User: The target is the Lon N-terminal domain-containing protein from a Synergistaceae bacterium.

Target sequence: MQNDFRGMLAPIFELKEGPFLLVPVFVVPVEIFSRGMMTRTSYSFHAAIVDAVNGQVTLLPQKSVVVLETELPGGKRLEPRVPRERAVDLAEEAARLVGKGKWTGALRYNSVMVDQERVRSTWRVWKIEGECLVDSATGRRENLGSLVAALLGEAGNPPDSSEP

Starting minibinder: MDLDGLKVNIYKDGRYVFIEVFKDVDENGNPILVVPISIRRKDGSRIPFYIEVPDTEEEREKLKEKIEKLIEEVQ

In silico complex, binder last:
């Protein structure tokens, strides 16, 4: 399992002092063709970051996602539970929803291409700071309890929680 | 080949062709086909683009031939 995951999402600060939480993720390249109601036709390039523990997807501009082939810091490594093929499906599903808000007339249709041959398996490194976690790649802060709940699925699941 | 709702998604040896066909109307209400295309060639170049053509039998036949050639080039 861990042999399939290498490197990390590039940190914006030095990873000298822990503790760290290491979450396996898939980086899935996605291309979205969008044709809007008022003629805004575009191609956009994204990277879908698929959490390999709970299947949650974050779409980011492709250029903002950098994977470094480097040694990981010491820390707790979570076990991946989402197979690569499912991560591709989850990325495509999330990409089809881009731009579809509560005003369904804003976007007429999306065409989504997932570049399955360029999927990367890597690590997202969180720094633990008291009751908060800091995503080393973005600086985004999460409450520790909220992240644990997201990684275990919905809060209140019995031990051996179900997949997301 | 039937163009209505066509979705081509083929990968081979680092190359791909992705094509989808949508029915649409132009600014005057005339029927058209909108065809997003994304190709990665053997040299690694990536070409995303789209085609708009009138939805006529003549244009459908030309599009079928073009799509068939694109598929052949990947395989």

All structures and outcomes here come from computed predictions of the interface, not from measurements of affinity.

The first candidate is I32→A + I37→E + S38→A. Binder I32 grazes target R35, the I37 backbone hydrogen-bonds to target Y43, and S38 hydrogen-bonds to target E31. How does it do?

Expert: It scores far below the starting design, and the binder has no reliable placement on the target. With three mutations at once, the blame cannot be assigned from this candidate alone.

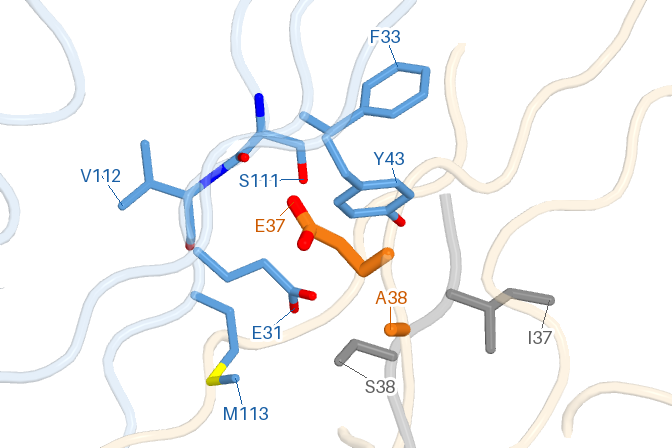
S38→A and I37→E overlaid on the earlier pose, with old side chains gray, new ones orange, and target residues, including E31, F33 and Y43, blue. Dashes in these pictures mark polar contacts in a single prediction; a bond that most other predictions lack is treated as absent in the text.

User: What about I37→E alone, where the binder's backbone meets target Y43?

Expert: This also lands far below the start, with no dependable pose. Glutamate can make the same backbone bond, so that contact does not explain the drop. Isoleucine may help hold the binder's third strand in shape.

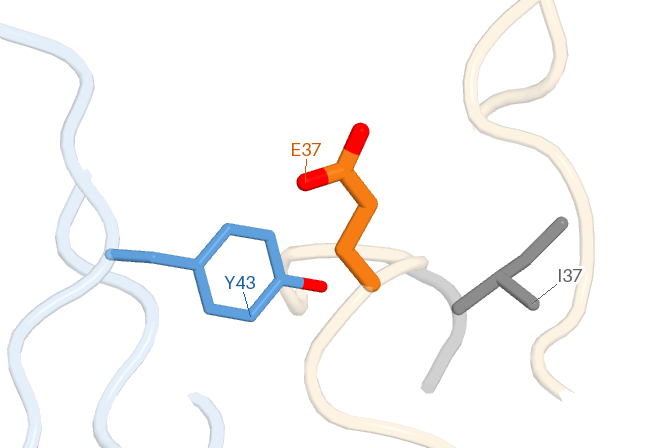
I37→E overlaid on the earlier pose, beside target Y43.

User: Binder Y11, in the first strand, hydrogen-bonds to the backbone of target V114 and rests against E117. What does Y11→P do?

Expert: It scores far below the start, and no convincing complex emerges. Proline removes the aromatic ring and hydroxyl, and it probably distorts the strand as well.

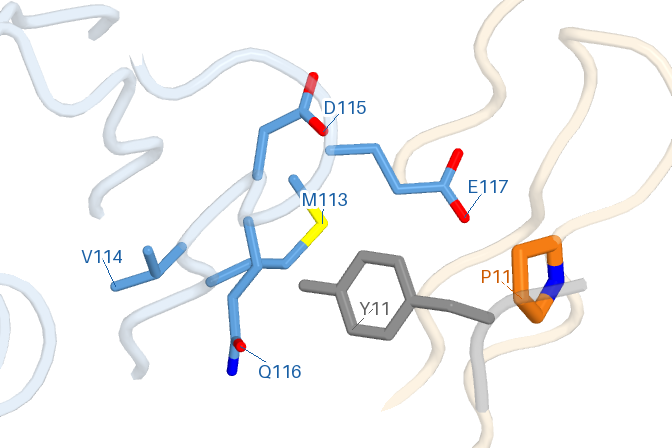
Y11→P with target residues M113 through E117.

User: And V34→E? This third-strand valine lies against target F33 and R35.

Expert: The candidate falls far below the start, its position on the target uncertain. Although glutamate could in principle pair with R35, a charge likely suits the neighboring F33 ring less well than a small hydrophobic side chain does.

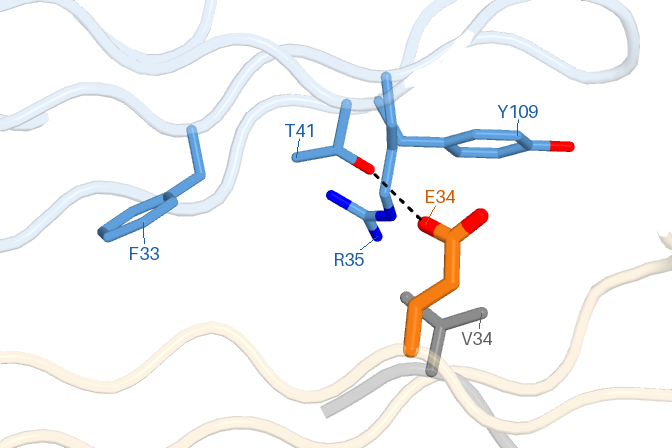
V34→E with target F33, R35, T41 and Y109.

User: In the second strand, binder F22 sits against target Y109 and S111. How does F22→R fare?

Expert: Far below the start, without a trustworthy pose. A flexible, charged arginine may be a poor substitute for a flat ring against Y109, and nearby target R35 could repel it.

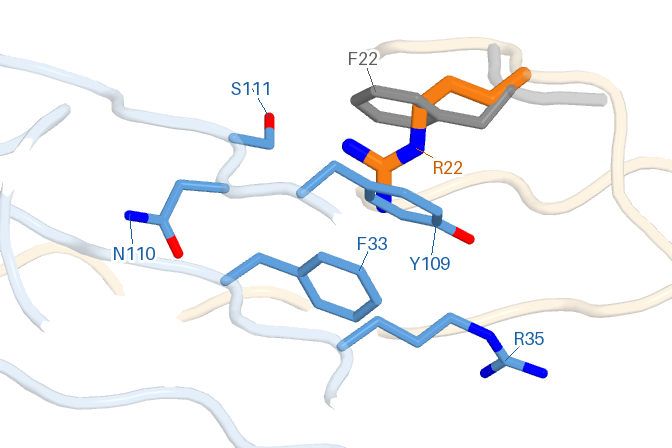
F22→R overlaid on the earlier pose, near target F33, R35, Y109 and S111.

User: Binder K12, in the first strand, only brushes target E117. What happens with K12→H?

Expert: It scores far below the start, and the binder cannot be placed with confidence. So slight a contact does not account for so large a loss.

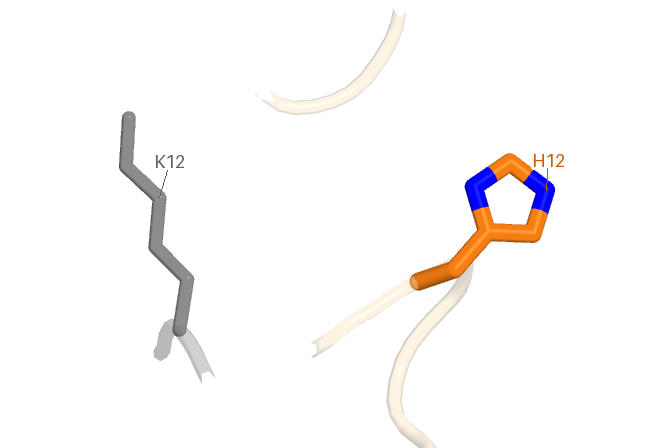
K12→H overlaid on the earlier pose, with no target residue close enough to draw.

User: Binder N9, in the same strand, makes no consistent contact with the target. What about N9→Y?

Expert: This scores far above the start and becomes the best design so far. Y9 lies against target M113 and Q116 and hydrogen-bonds to the backbones of V114 and Q116. Elsewhere, binder Y50 gains a hydrogen bond to target T41, while binder Y11 loses its bond to V114. Tyrosine probably spans a gap that asparagine is too short to fill.

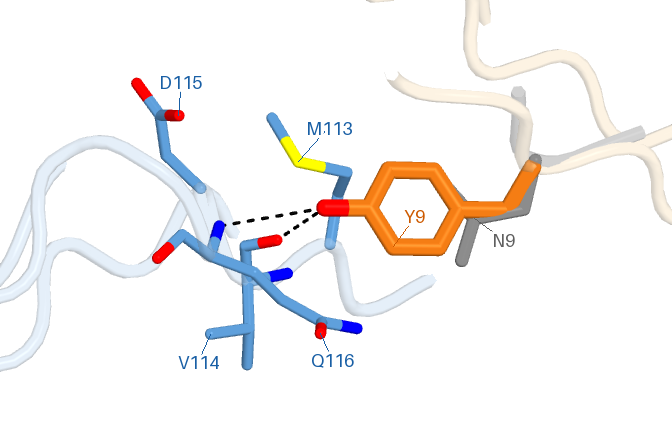
N9→Y with target M113, V114, D115 and Q116.

User: With Y9 carried forward, what does R40→H do? Binder R40, in the third strand, forms a salt bridge with target D115 and touches the like-charged R118.

Expert: It drops far below the best design so far, leaving no reliable pose. Histidine is shorter, stiffer and mostly neutral, so it may give up the salt bridge without keeping the packing against R118.

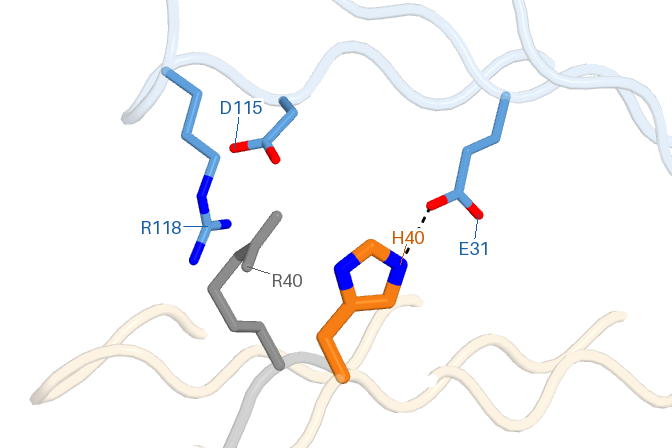
R40→H with target E31, D115 and R118.

User: Binder P36, also in the third strand, rests on target F33. How does P36→D compare?

Expert: It scores far below the best design so far, and the docking is uncertain. Aspartate likely puts a poorly accommodated charge where proline offers the aromatic ring a nonpolar surface.

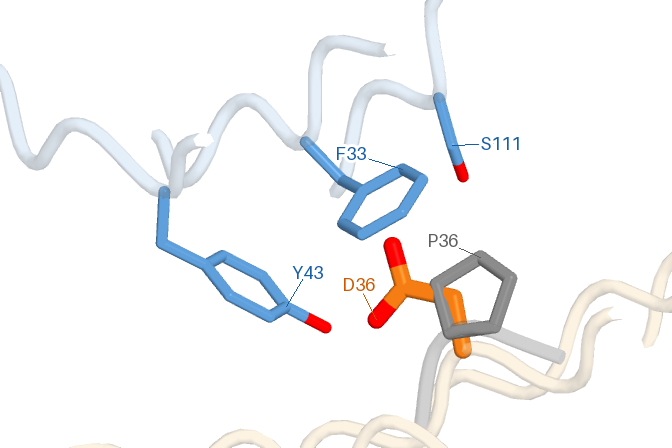
P36→D overlaid on the earlier pose, with target F33, Y43 and S111.

User: Consider Y9→F + I37→L + R46→P. Binder Y9 contacts target M113, V114 and Q116, and the I37 backbone bonds to target Y43. Fourth-strand R46 pairs with target E31, lies on F45 and hydrogen-bonds to Q62.

Expert: The combination comes in far below the best design so far, with no credible placement. Phenylalanine lacks tyrosine's hydroxyl, leucine favors strands less than isoleucine, and proline removes a salt bridge and may bend the strand. Any of these could contribute.

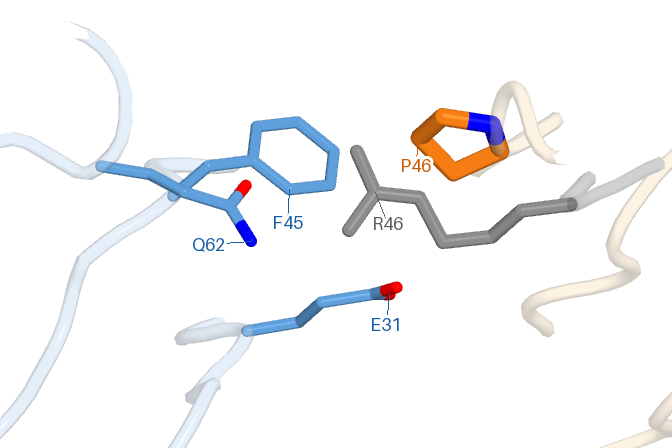
R46→P with target E31, F45 and Q62.

User: Binder Y11 now hydrogen-bonds to target Q116 and lies along Q116 and E117. What about Y11→N?

Expert: It scores far below the best design so far. N11 keeps only the E117 contact, and binder Y50 loses its bond to target T41. Since proline also fares badly here, tyrosine's reach and broad ring seem to matter.

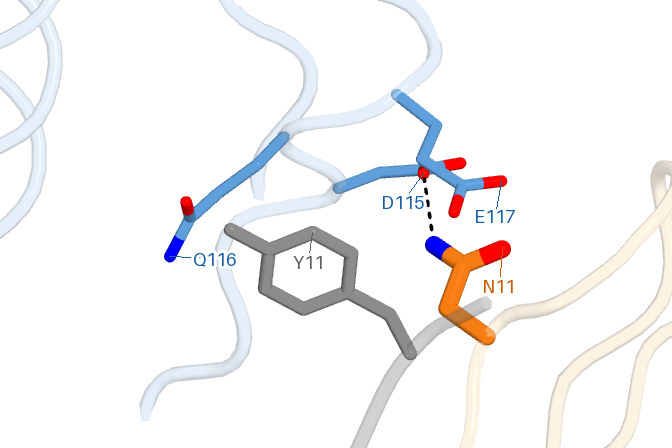
Y11→N with target D115, Q116 and E117.

User: Binder G14 sits in a loop, its backbone hydrogen-bonded to target E117. How does G14→E turn out?

Expert: Far below the best design so far. E14 merely skims target E117 and R118, the backbone bond is gone, and binder Y50 again loses its bond to target T41. The loop may need glycine's flexibility, and E117 may repel the added negative charge.

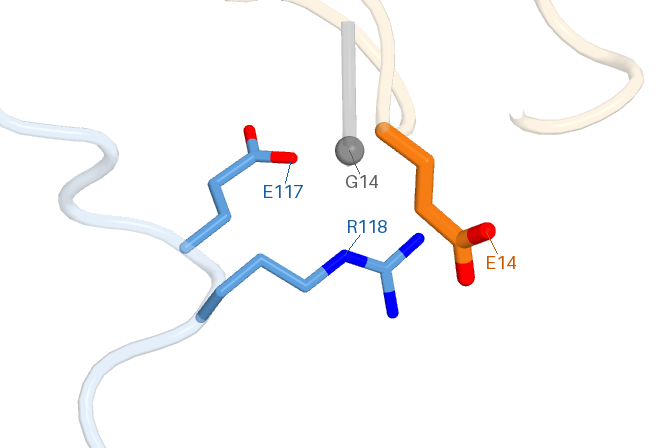
G14→E with target E117 and R118.

User: What does F18→A do? This second-strand phenylalanine presses against target M113.

Expert: The candidate scores far below the best design so far and yields no dependable complex. Trimming the ring to a methyl group probably leaves a gap in the hydrophobic cover over M113.

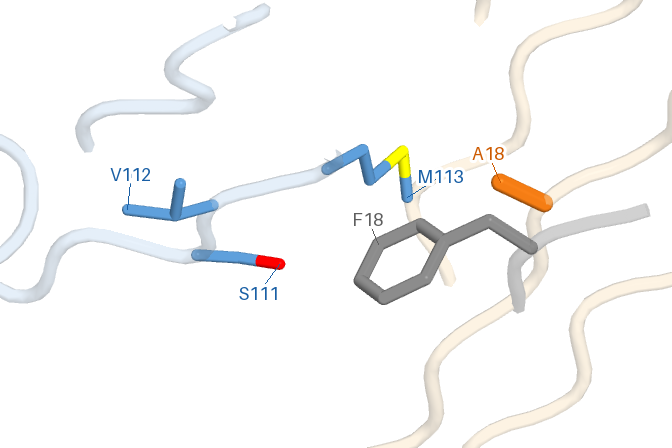
F18→A with target S111, V112 and M113.

User: Binder P48, in the fourth strand, lies against target Y43 and F45. What about P48→S?

Expert: It scores above the best design so far and takes its place. S48 still touches Y43 and adds a hydrogen bond to target E31, while binder R46 loses its salt bridge to that glutamate. A small hydroxyl-bearing side chain seems to suit this spot, where an acid borders aromatic rings.

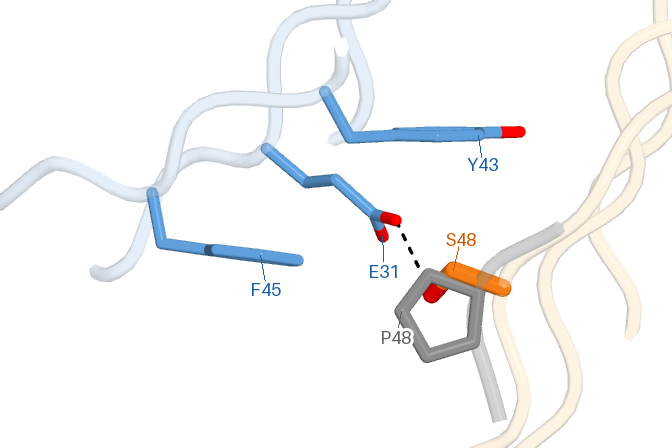
P48→S with target E31, Y43 and F45.

User: Building on Y9 and S48, how does R40→M + I47→K + Y50→W do? Binder R40 pairs with target D115 and touches R118. In the fourth strand, I47 has no stable target contact, while Y50 rests on target F33 and T41 and hydrogen-bonds to T41.

Expert: Together they score above the best design so far, and all three are kept. M40 lies against R118 without the salt bridge to D115, K47 makes no stable contact, and W50 covers target F33, T41 and Y43. Binder G14 gains a backbone bond to target R118, while binder Y9 loses its bond to the target Q116 backbone. Relief of charge repulsion and a broader ring are plausible benefits, but no single mutation can be credited.

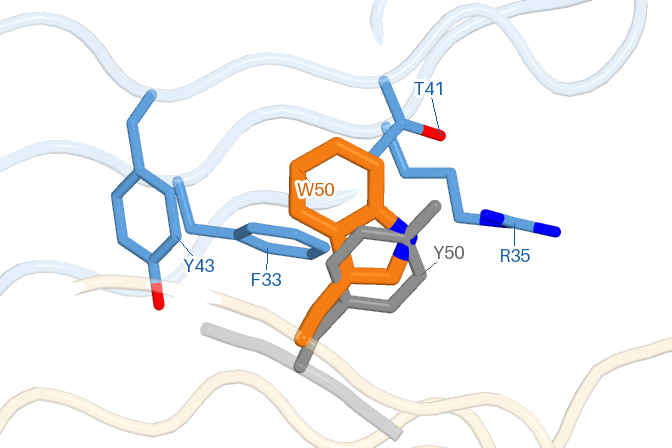
Y50→W with target F33, R35, T41 and Y43.

User: With binder W50 now on target F33, T41 and Y43, what does W50→E do?

Expert: It falls far below the best design so far, with no reliable pose. This largely aromatic patch accommodates tyrosine or tryptophan, and a smaller, charged glutamate likely cannot replace their packing.

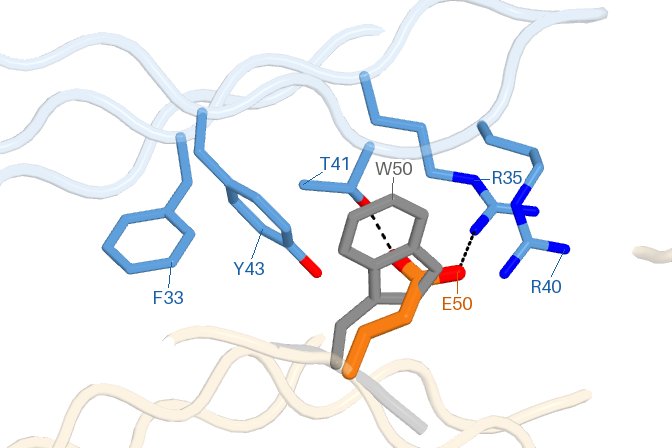
W50→E with target residues including F33, R35, T41 and Y43.

User: Binder F22 still contacts target Y109 and S111. How about F22→M?

Expert: That scores far below the best design so far. M22 touches both residues and target F33 too, so the contacts alone do not explain it. Taken with the arginine result, it suggests that this position prefers a rigid aromatic ring.

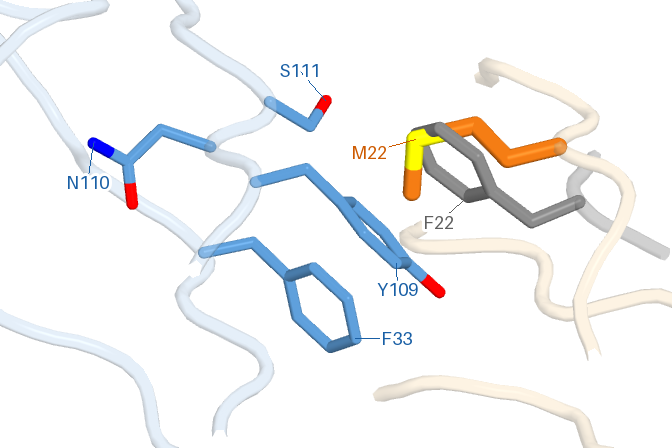
F22→M with target F33, Y109, N110 and S111.

User: Binder S48 hydrogen-bonds to target E31 and now touches both Y43 and F45. What happens with S48→Y?

Expert: The result is far below the best design so far. Y48 lies on target F33 and Y43, without the E31 bond. Binder Y11, F18 and P36 gain contacts, but binder I37 loses its backbone bond to target Y43, and binder V34 and D24 lose packing on target F33 and Y109, respectively. The bulky ring probably pushes the binder's sheet out of position.

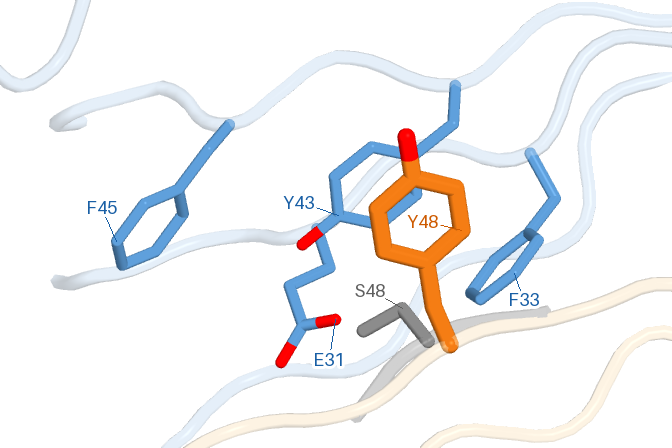
S48→Y with target E31, F33, Y43 and F45.

User: Binder D24, in the second strand, forms salt bridges with target R35 and R108, and both touches and hydrogen-bonds to Y109. What about D24→V?

Expert: It scores far below the best design so far. V24 retains only the packing against Y109, and binder Y11 no longer rests on target Q116. The two arginines likely need an acidic partner, which valine cannot supply.

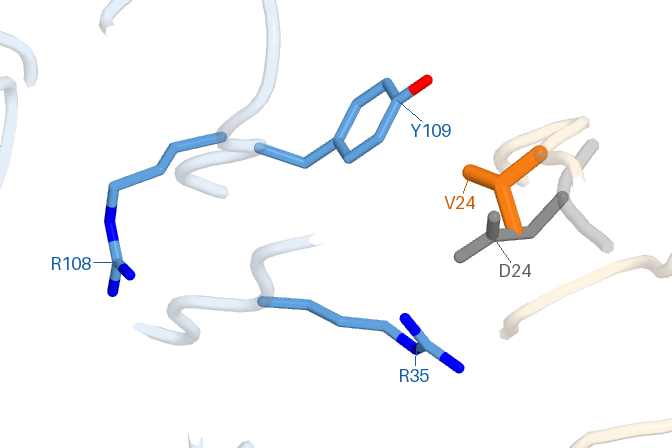
D24→V with target R35, R108 and Y109.

User: Which design is best overall, and what does this target want from a binder?

Expert: The best carries N9→Y + R40→M + I47→K + P48→S + Y50→W. It scores far above the start, with a confidently predicted interface.

Final sequence: MDLDGLKVYIYKDGRYVFIEVFKDVDENGNPILVVPISIMRKDGSRKSFWIEVPDTEEEREKLKEKIEKLIEEVQ

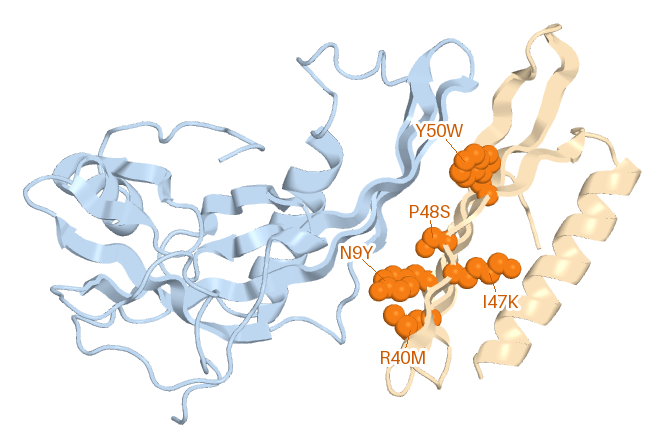
The whole final complex, with the target pale blue, the binder pale orange and side chains that differ from the start as orange spheres.

The predictions favor a sheet rich in aromatic side chains: tyrosines at binder positions 9 and 11 along target M113 to E117, phenylalanine at 18 on target M113 and at 22 on target Y109, and a large ring at 50 over target F33, T41 and Y43. Compact nonpolar residues at binder 34 and 36 complete the cover of F33.

For polar contacts, they favor aspartate at binder 24 facing target R35 and R108, serine at 48 facing target E31, and glycine at 14 for backbone bonds to target E117 and R118. The backbones of binder I37 and F49 bond to target Y43. Methionine at binder 40, lysine at 47 and tryptophan at 50 are supported as an improvement only together.

The predictions disfavor acids at binder 14, 34, 36, 37 and 50, loss of the rings at 11, 18 and 22, bulk at 48, a hydrophobic replacement at 24, and histidine at 12 or 40.